# Substitutions in a minibinder against GlcG

The target was the GlcG protein.

Target sequence: MEPPLMFSKPSRLFIVVAAFFTAHAAAQSPASAPIPEQLPYDIPYGAPITLAQARTAITAAEAEARRRNWKYAIVVVDSGGNLVSCDKMDGTQLASTEIAEAKARASVRFRRQTKDMQNAINNGATGNLSIPGILAGEGGIPIVVGGQLIGAIGTSGGAGVQDSVIAAAGAAAIR

Starting minibinder: MSEIIKQFQEALDNSDDLDELTDAYIDSQLTLLKLGKEIAAKHGDDPDAYASNEDFQKLLSVTSRIDAKKEAILEAQQ

Here is the predicted structure of the unmutated complex.
């Protein structure tokens, strides 16, 4: 099954229909894939990100957005999924604050980028849509320091790929 | 809900303006998030509840297609 990372494929409906037919015969994922030796996304949770760290991440994300003349909502949550800090740049679409927060929480809860969730669903793992708290839209990135997940950043304001650029700039600022 | 989804579909079909498509994309994501929360609250962890919800599936499709259209426009602008 081919579809690459690009979502332009209209076959999501076809995939769902094919999954109904093949669920009785052979749910799609190729049987050739070996069972992984390691658990995916096995980063231990750490102490919650501090407010100072959250502000550093948000400042870096805002600087990247300003450099590109983009307007963003930027949210940082801690390792427990609790809101730590939120900035909405002037002129940002009003829905972006809630979406950014959802991306940050999903990233912490599932210990992965929301891009990874989107890619899994786009590649046929549509059963993941039934998992509470999952979000299939780029822009959520865990913040990992010293091998421990201390929080996550979530961003909203543009296309999914633009959201990831801003989130990555913020996450990279925390060392 | 069906009127809101029609508005997103009209933006997808009729607009090539990045600002309009961005607003529609973000609004459709919020609508999808709210509908998903309503489904979870009513049906708990029933995995079929999302797949069988016609509005959720339409909204998911429209959201994804708006994002893909925005990306194509951005790539064309280099």
């Amino acid at each position: 099954m081919e579809p690459p990372l690009m979502f332009s494929k209209p076959s999501r409906l076809f995939i769902v229909v094919a999954a109904f037919f093949t669920a009785h015969a052979a749910a799609q994922s190729p049987a050739s894939a070996p069972i992984p030796e390691q658990l995916p996304y096995d980063i231990p949770y750490g102490a919650p990100i501090t407010l100072a760290q959250a502000r550093t991440a948000i400042t870096a994300a805002e600087a990247e957005a300003r450099r590109r003349n983009w307007k963003y909502a930027i949210v940082v949550v801690d390792s427990g999924g609790n809101l730590v800090s939120c900035d909405k740049m002037d002129g940002t679409q009003l829905a972006s604050t809630e979406i950014a927060e959802a991306k940050a929480r999903a990233s912490v809860r599932f210990r992965r980028q929301t891009k990874d969730m989107q890619n899994a669903i786009n590649n046929g793992a549509t059963g993941n849509l039934s998992i509470p708290g999952i979000l299939a839209g780029e822009g959520g990135i865990p913040i990992v320091v010293g091998g421990q997940l201390i929080g996550a950043i979530g961003t909203s304001g543009g296309a999914g790929v633009q959201d990831s650029v801003i989130a990555a700039a913020g996450a990279a600022a925390i060392r | 809900m069906s009127e809101i989804i029609k508005q997103f579909q009209e933006a997808l079909d009729n607009s090539d303006d990045l600002d309009e498509l961005t607003d529609a994309y973000i609004d459709s994501q919020l609508t999808l998030l709210k509908l998903g929360k309503e489904i979870a609250a009513k049906h708990g962890d029933d995995p079929d509840a999302y797949a069988s919800n016609e509005d959720f599936q339409k909204l998911l499709s429209v959201t994804s297609r708006i994002d893909a259209k925005k990306e194509a426009i951005l790539e064309a602008q280099q």

All structures and outcomes were computed, not measured in the laboratory.

## 1. Positions 26, 33 and 64

Changing the binder's isoleucine 26 to serine, leucine 33 to isoleucine and serine 64 to tyrosine left predicted binding about the same. Ile26 had rested against target Gln93, Ala95 and Gly157, whereas serine only hydrogen-bonded to Gln93. Ile33 kept target Ala102 but lost Ile99, and Tyr64 newly reached target Gln118 and Ile121. The binder shifted, bringing its Leu32 onto target Leu135 while its Tyr25 and Asp27 lost their contacts. Gains may have offset losses, and the starting design remained the parent.

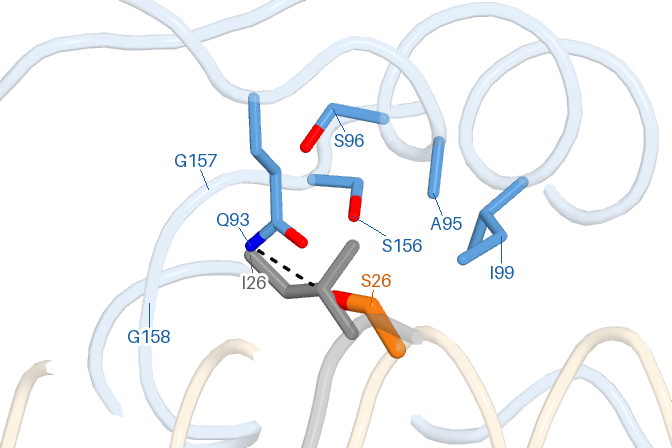
Isoleucine 26 to serine near target Gln93, Ala95 and Gly157, with the old side chain gray, the new one orange and target residues blue. Throughout, dashed lines are the polar contacts of just the one model drawn; the text counts only contacts that most of the models share.

## 2. Positions 27, 47 and 50

A variant combining aspartate 27 to arginine, proline 47 to leucine and tyrosine 50 to leucine was predicted to bind more weakly. In the parent, Asp27 hydrogen-bonded to target Gln93, Pro47 grazed target Ser130, and Tyr50 lay against target Leu129 and Ser130. The variant could not be placed reliably, so blaming the lost acceptor or aromatic ring would be conjecture.

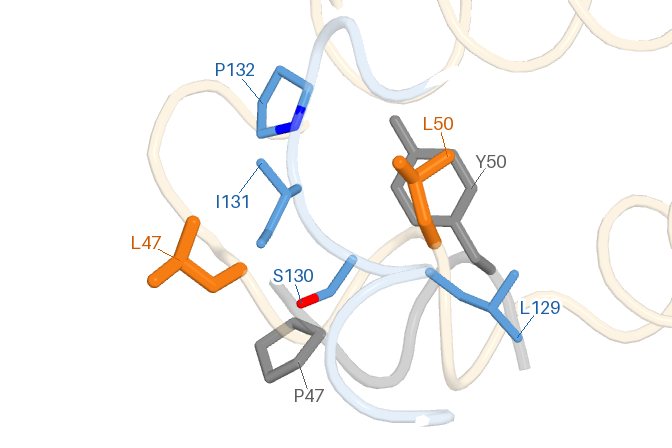
Tyrosine 50 to leucine and proline 47 to leucine beside target Leu129, Ser130 and Pro132.

## 3. Position 25

With tyrosine 25 to arginine, the design was predicted to bind much more weakly. The ring had covered target Ala159, and a flexible, charged side chain probably suited that small nonpolar surface poorly. No dependable model of the complex emerged.

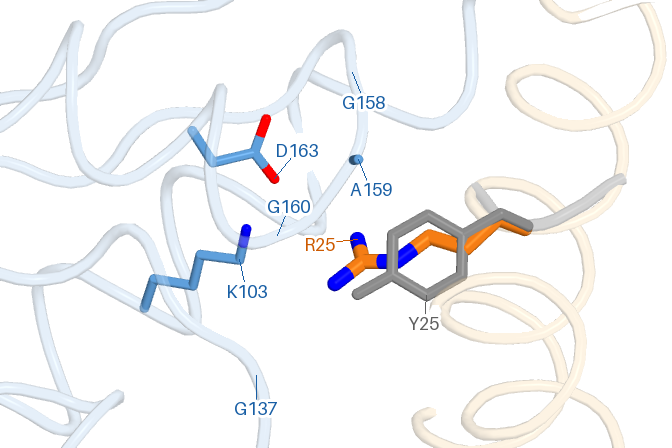
Tyrosine 25 to arginine, overlaid on the parent's pose, near target Lys103, Ala159 and Asp163.

## 4. Positions 29, 34 and 65

Together, glutamine 29 to valine, lysine 34 to histidine and arginine 65 to tyrosine gave a variant predicted to bind far more weakly. Gln29 had leaned on target Ile99, Lys34 had only brushed target Glu98, and Arg65 had no lasting contact. Valine may have been too short to replace glutamine, but the variant's placement was uncertain and no substitution was isolated.

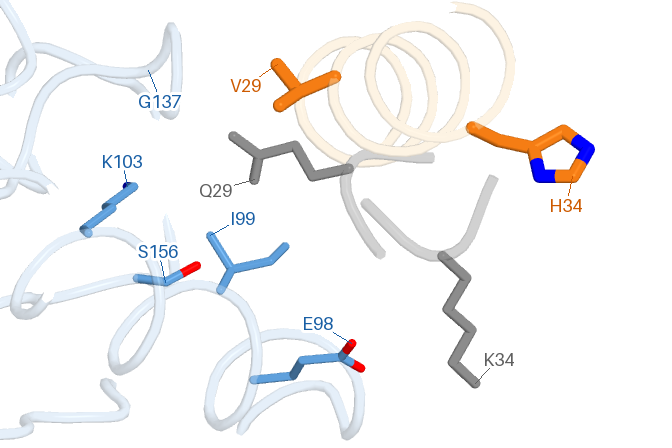
Glutamine 29 to valine and lysine 34 to histidine near target Glu98 and Ile99.

## 5. Positions 34, 68 and 74

After lysine 34 to phenylalanine, alanine 68 to valine and leucine 74 to phenylalanine, the design was expected to bind more weakly. Of the original residues, only Leu74 had made a firm contact, with target Gln162. A rigid ring might have fitted less well there, though without a trustworthy pose the cause stayed open.

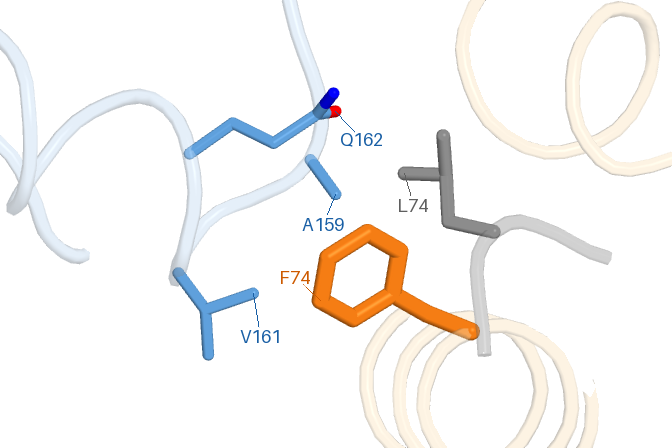
Leucine 74 to phenylalanine beside target Val161 and Gln162.

## 6. Position 64

Serine 64 to alanine made no appreciable difference to predicted binding. Neither side chain touched the target consistently, suggesting that the hydroxyl was dispensable. The starting design was still the parent.

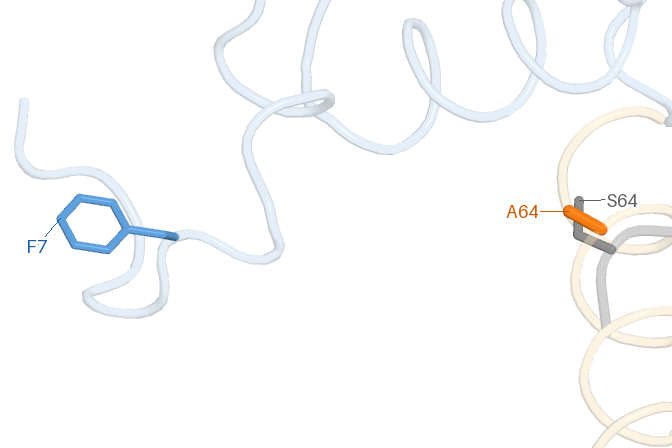
Serine 64 to alanine, shown with target Phe7.

## 7. Position 67

The aspartate 67 to asparagine variant was predicted to bind more tightly and became the parent. Both side chains hydrogen-bonded to the backbone of target Gly160. Binder Glu71 gained a hydrogen bond to the backbone of target Val161, although it also approached the like-charged target Glu138. A neutral amide costs less to remove from water than a carboxylate, which may explain the benefit.

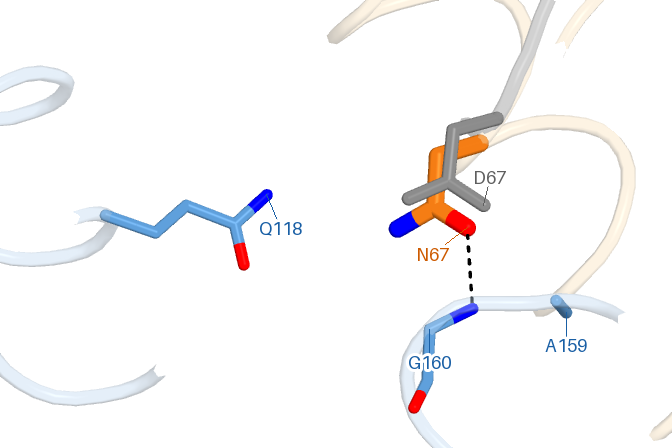
Aspartate 67 to asparagine near target Ala159 and Gly160.

## 8. Position 26

Isoleucine 26 to threonine produced a design predicted to bind much more weakly than the new parent. Isoleucine had nestled against target Gln93, Ala95 and Gly157, while the variant had no convincing placement. Threonine keeps the branched shape but is smaller and polar, so hydrophobic bulk probably mattered. The earlier serine may have been tolerated because accompanying substitutions supplied other contacts.

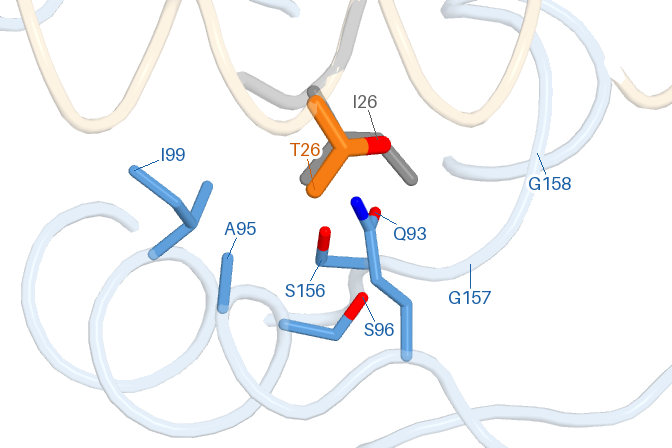
Isoleucine 26 to threonine among target Gln93, Ala95 and Gly157.

## 9. Position 44

With glycine 44 to asparagine, the minibinder was modelled as binding more weakly. Neither loop residue made a steady target contact, so the contacts did not explain this. Glycine may have allowed a useful backbone conformation.

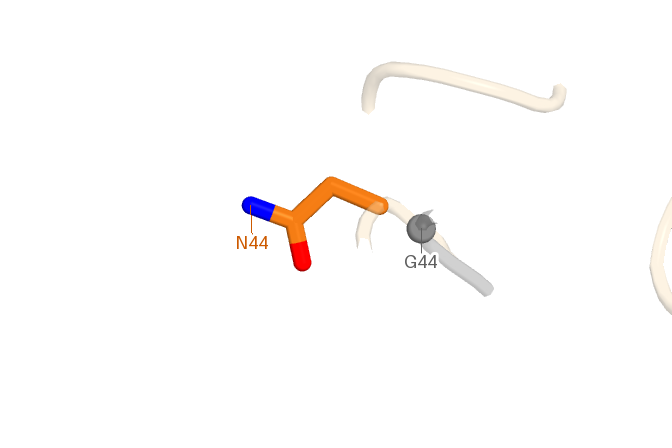
Glycine 44 to asparagine, with no target residue near enough to draw.

## 10. Position 56

Changing phenylalanine 56 to leucine was predicted to make the design bind more weakly. Both residues touched target Leu129, but binder Glu71 lost its hydrogen bond to the target's Val161 backbone. The smaller side chain may have seated the binder's fourth helix less well.

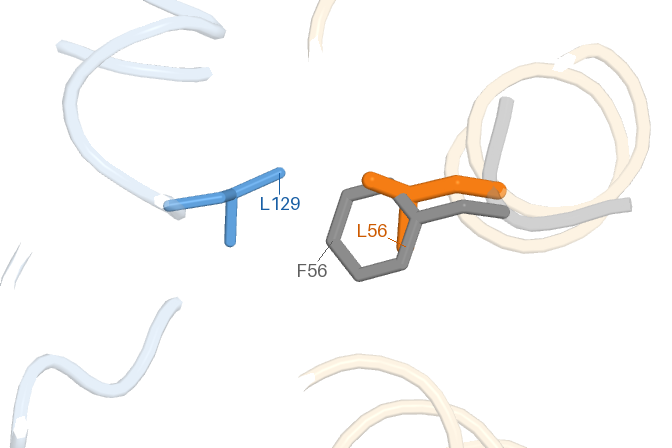
Phenylalanine 56 to leucine beside target Leu129.

## 11. Positions 26, 27 and 50

A variant carrying isoleucine 26 to leucine, aspartate 27 to asparagine and tyrosine 50 to phenylalanine was predicted to bind far more weakly. Ile26 and Asp27 had both engaged target Gln93, and Tyr50 had covered target Leu129 and Ser130. Altered branching or charge beside Gln93 could have spoiled the fit, but the model was too uncertain to show it.

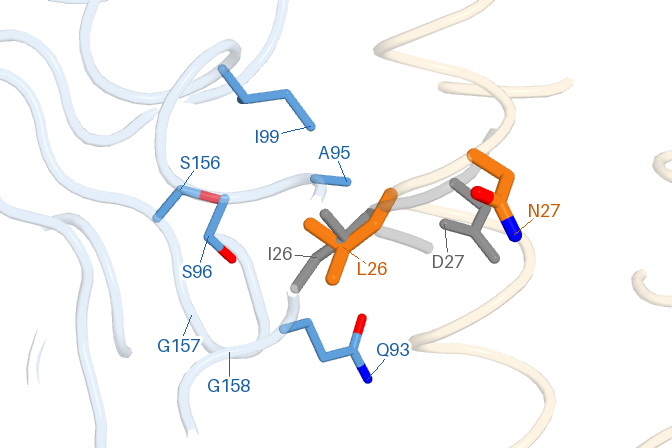
Isoleucine 26 to leucine and aspartate 27 to asparagine near target Gln93 and Ala95.

## 12. Position 70

Lysine 70 to methionine yielded a design predicted to bind much more tightly, and it was carried forward with Asn67. Both side chains lay against target Ala159. Methionine offers similar reach without a charge, which probably suited that nonpolar contact. The binder also shifted: its Tyr50 and Phe56 left target Leu129, and its Glu71 lost the hydrogen bond to target Val161, suggesting that this bond was not essential.

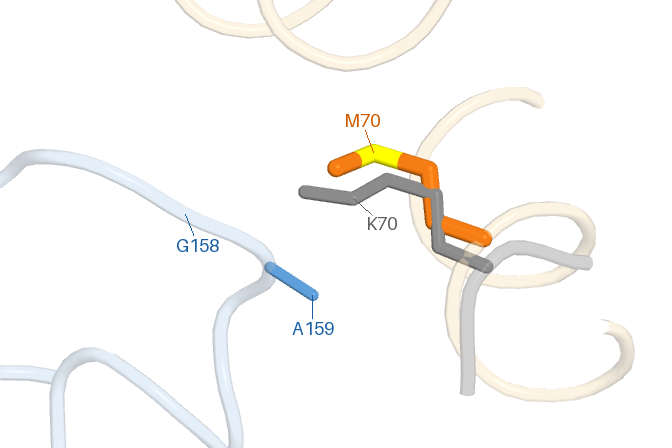
Lysine 70 to methionine next to target Gly158 and Ala159.

## 13. Positions 29, 30 and 56

When glutamine 29 to phenylalanine, leucine 30 to methionine and phenylalanine 56 to methionine were combined, the variant was predicted to bind much more weakly. Phe29 kept target Ile99 and added Lys103, Leu135 and Gly137, but gave up glutamine's hydrogen bond to the target's Ala136 backbone. Met30 retained leucine's contacts with target Ala95, Glu98 and Ile99, while Met56 lost hold of target Leu135.

In the shifted pose, binder Leu33 replaced Leu32 against target Leu135, and binder Lys37 formed a salt bridge with target Glu98. The new contacts apparently did not compensate for the losses, and no single substitution could be blamed.

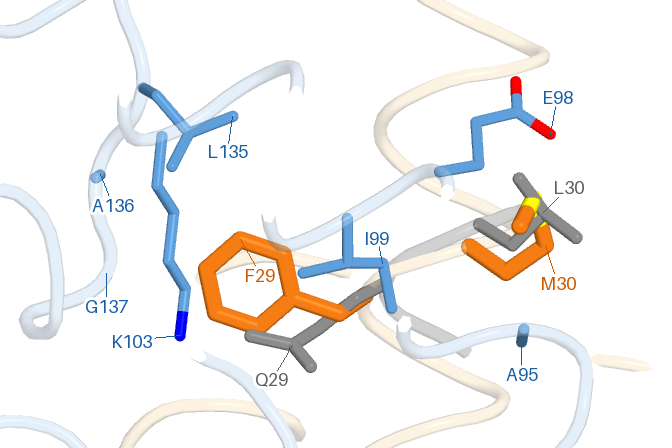
Glutamine 29 to phenylalanine and leucine 30 to methionine near target Ala95, Ile99 and Ala136.

## 14. Position 50

On its own, tyrosine 50 to phenylalanine left predicted binding essentially unchanged and was not kept. Tyrosine had touched target Ser130, and phenylalanine also reached Leu129 as the binder moved. Binder Glu71 regained its hydrogen bond to target Val161. The tyrosine hydroxyl seemed to contribute little.

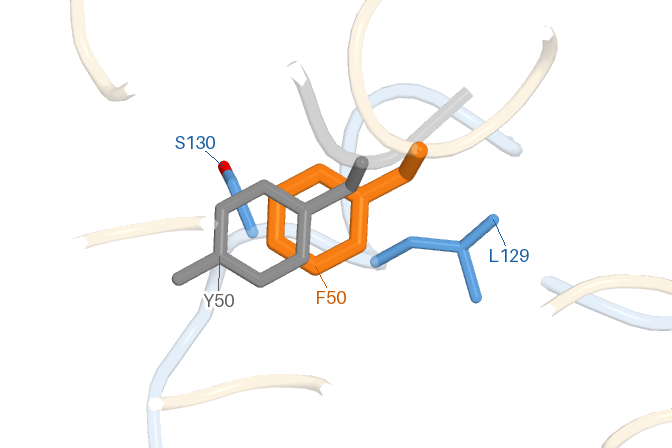
Tyrosine 50 to phenylalanine beside target Leu129 and Ser130.

## 15. Positions 45, 50 and 56

With aspartate 45 to tyrosine, tyrosine 50 to phenylalanine and phenylalanine 56 to tyrosine, the variant was predicted to bind more tightly and became the parent. Asp45 had scarcely reached target Ser130, whereas Tyr45 lay across Ser130 and Pro132. Phe50 met target Leu129 and Ser130, and residue 56 moved from target Leu135 to Leu129. The accompanying shift cost binder Gln29 its hydrogen bond, and binder Leu32 and Leu33 left target Leu135 and Ile99, respectively.

Broader aromatic coverage plausibly outweighed those losses. Since Phe50 alone had been neutral, the gain probably involved Tyr45, Tyr56 or both.

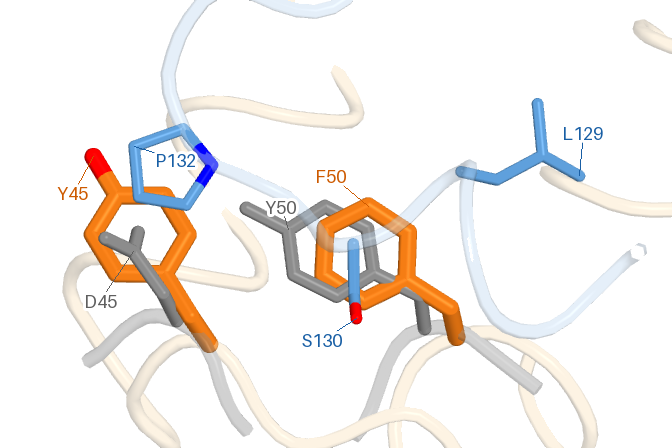
Tyrosine 50 to phenylalanine and aspartate 45 to tyrosine near target Leu129, Ser130 and Pro132.

## 16. Position 29

The glutamine 29 to glutamate variant was predicted to bind about as tightly as the parent, which was retained. The similarly shaped glutamate preserved the contact with target Ile99. Its charge sat near target Asp163, with no evident net penalty.

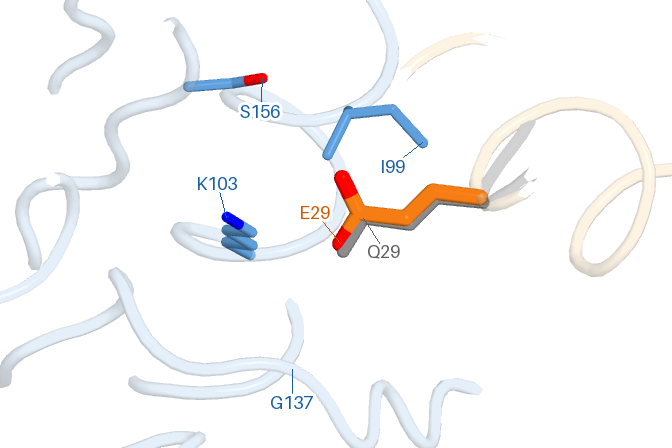
Glutamine 29 to glutamate near target Ile99 and Lys103.

## What the predictions favored

The best design was variant 15, predicted to bind far more tightly than the start. It carried Tyr45, Phe50, Tyr56, Asn67 and Met70.

Final sequence: MSEIIKQFQEALDNSDDLDELTDAYIDSQLTLLKLGKEIAAKHGYDPDAFASNEDYQKLLSVTSRINAKMEAILEAQQ

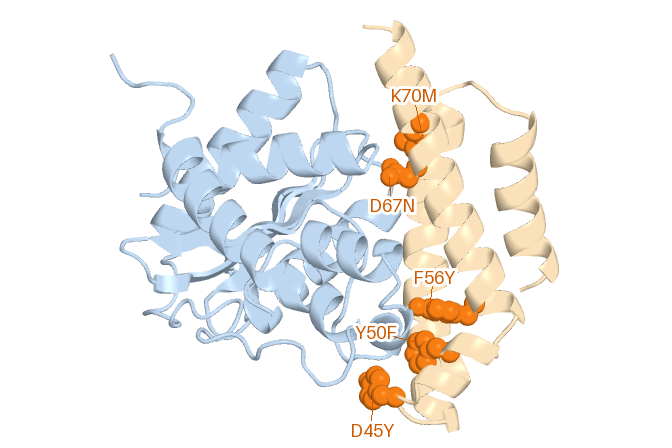
The final complex, with the target pale blue, the binder pale orange and side chains that differ from the start as orange spheres.

On the binder's second helix, the predictions favored an aromatic Tyr25 against target Ala159 and a hydrophobic Ile26 against target Gln93, Ala95 and Gly157. Binder Asp23, through its backbone, and Asp27 hydrogen-bonded to target Gln93, while binder Gln29 and Leu30 covered target Ile99.

Around target Leu129, Ser130 and Pro132, they favored aromatic binder residues at 45, 50 and 56, alongside Leu60. Near target Ala159 and Gly160, they preferred uncharged side chains: a hydrogen-bonding amide at binder position 67 and a flexible nonpolar chain at 70.

The predictions argued against arginine at binder position 25, threonine at 26, asparagine in place of Gly44 and leucine at 56. Changing several contact residues on the second helix at once never improved predicted binding, even when it created new contacts.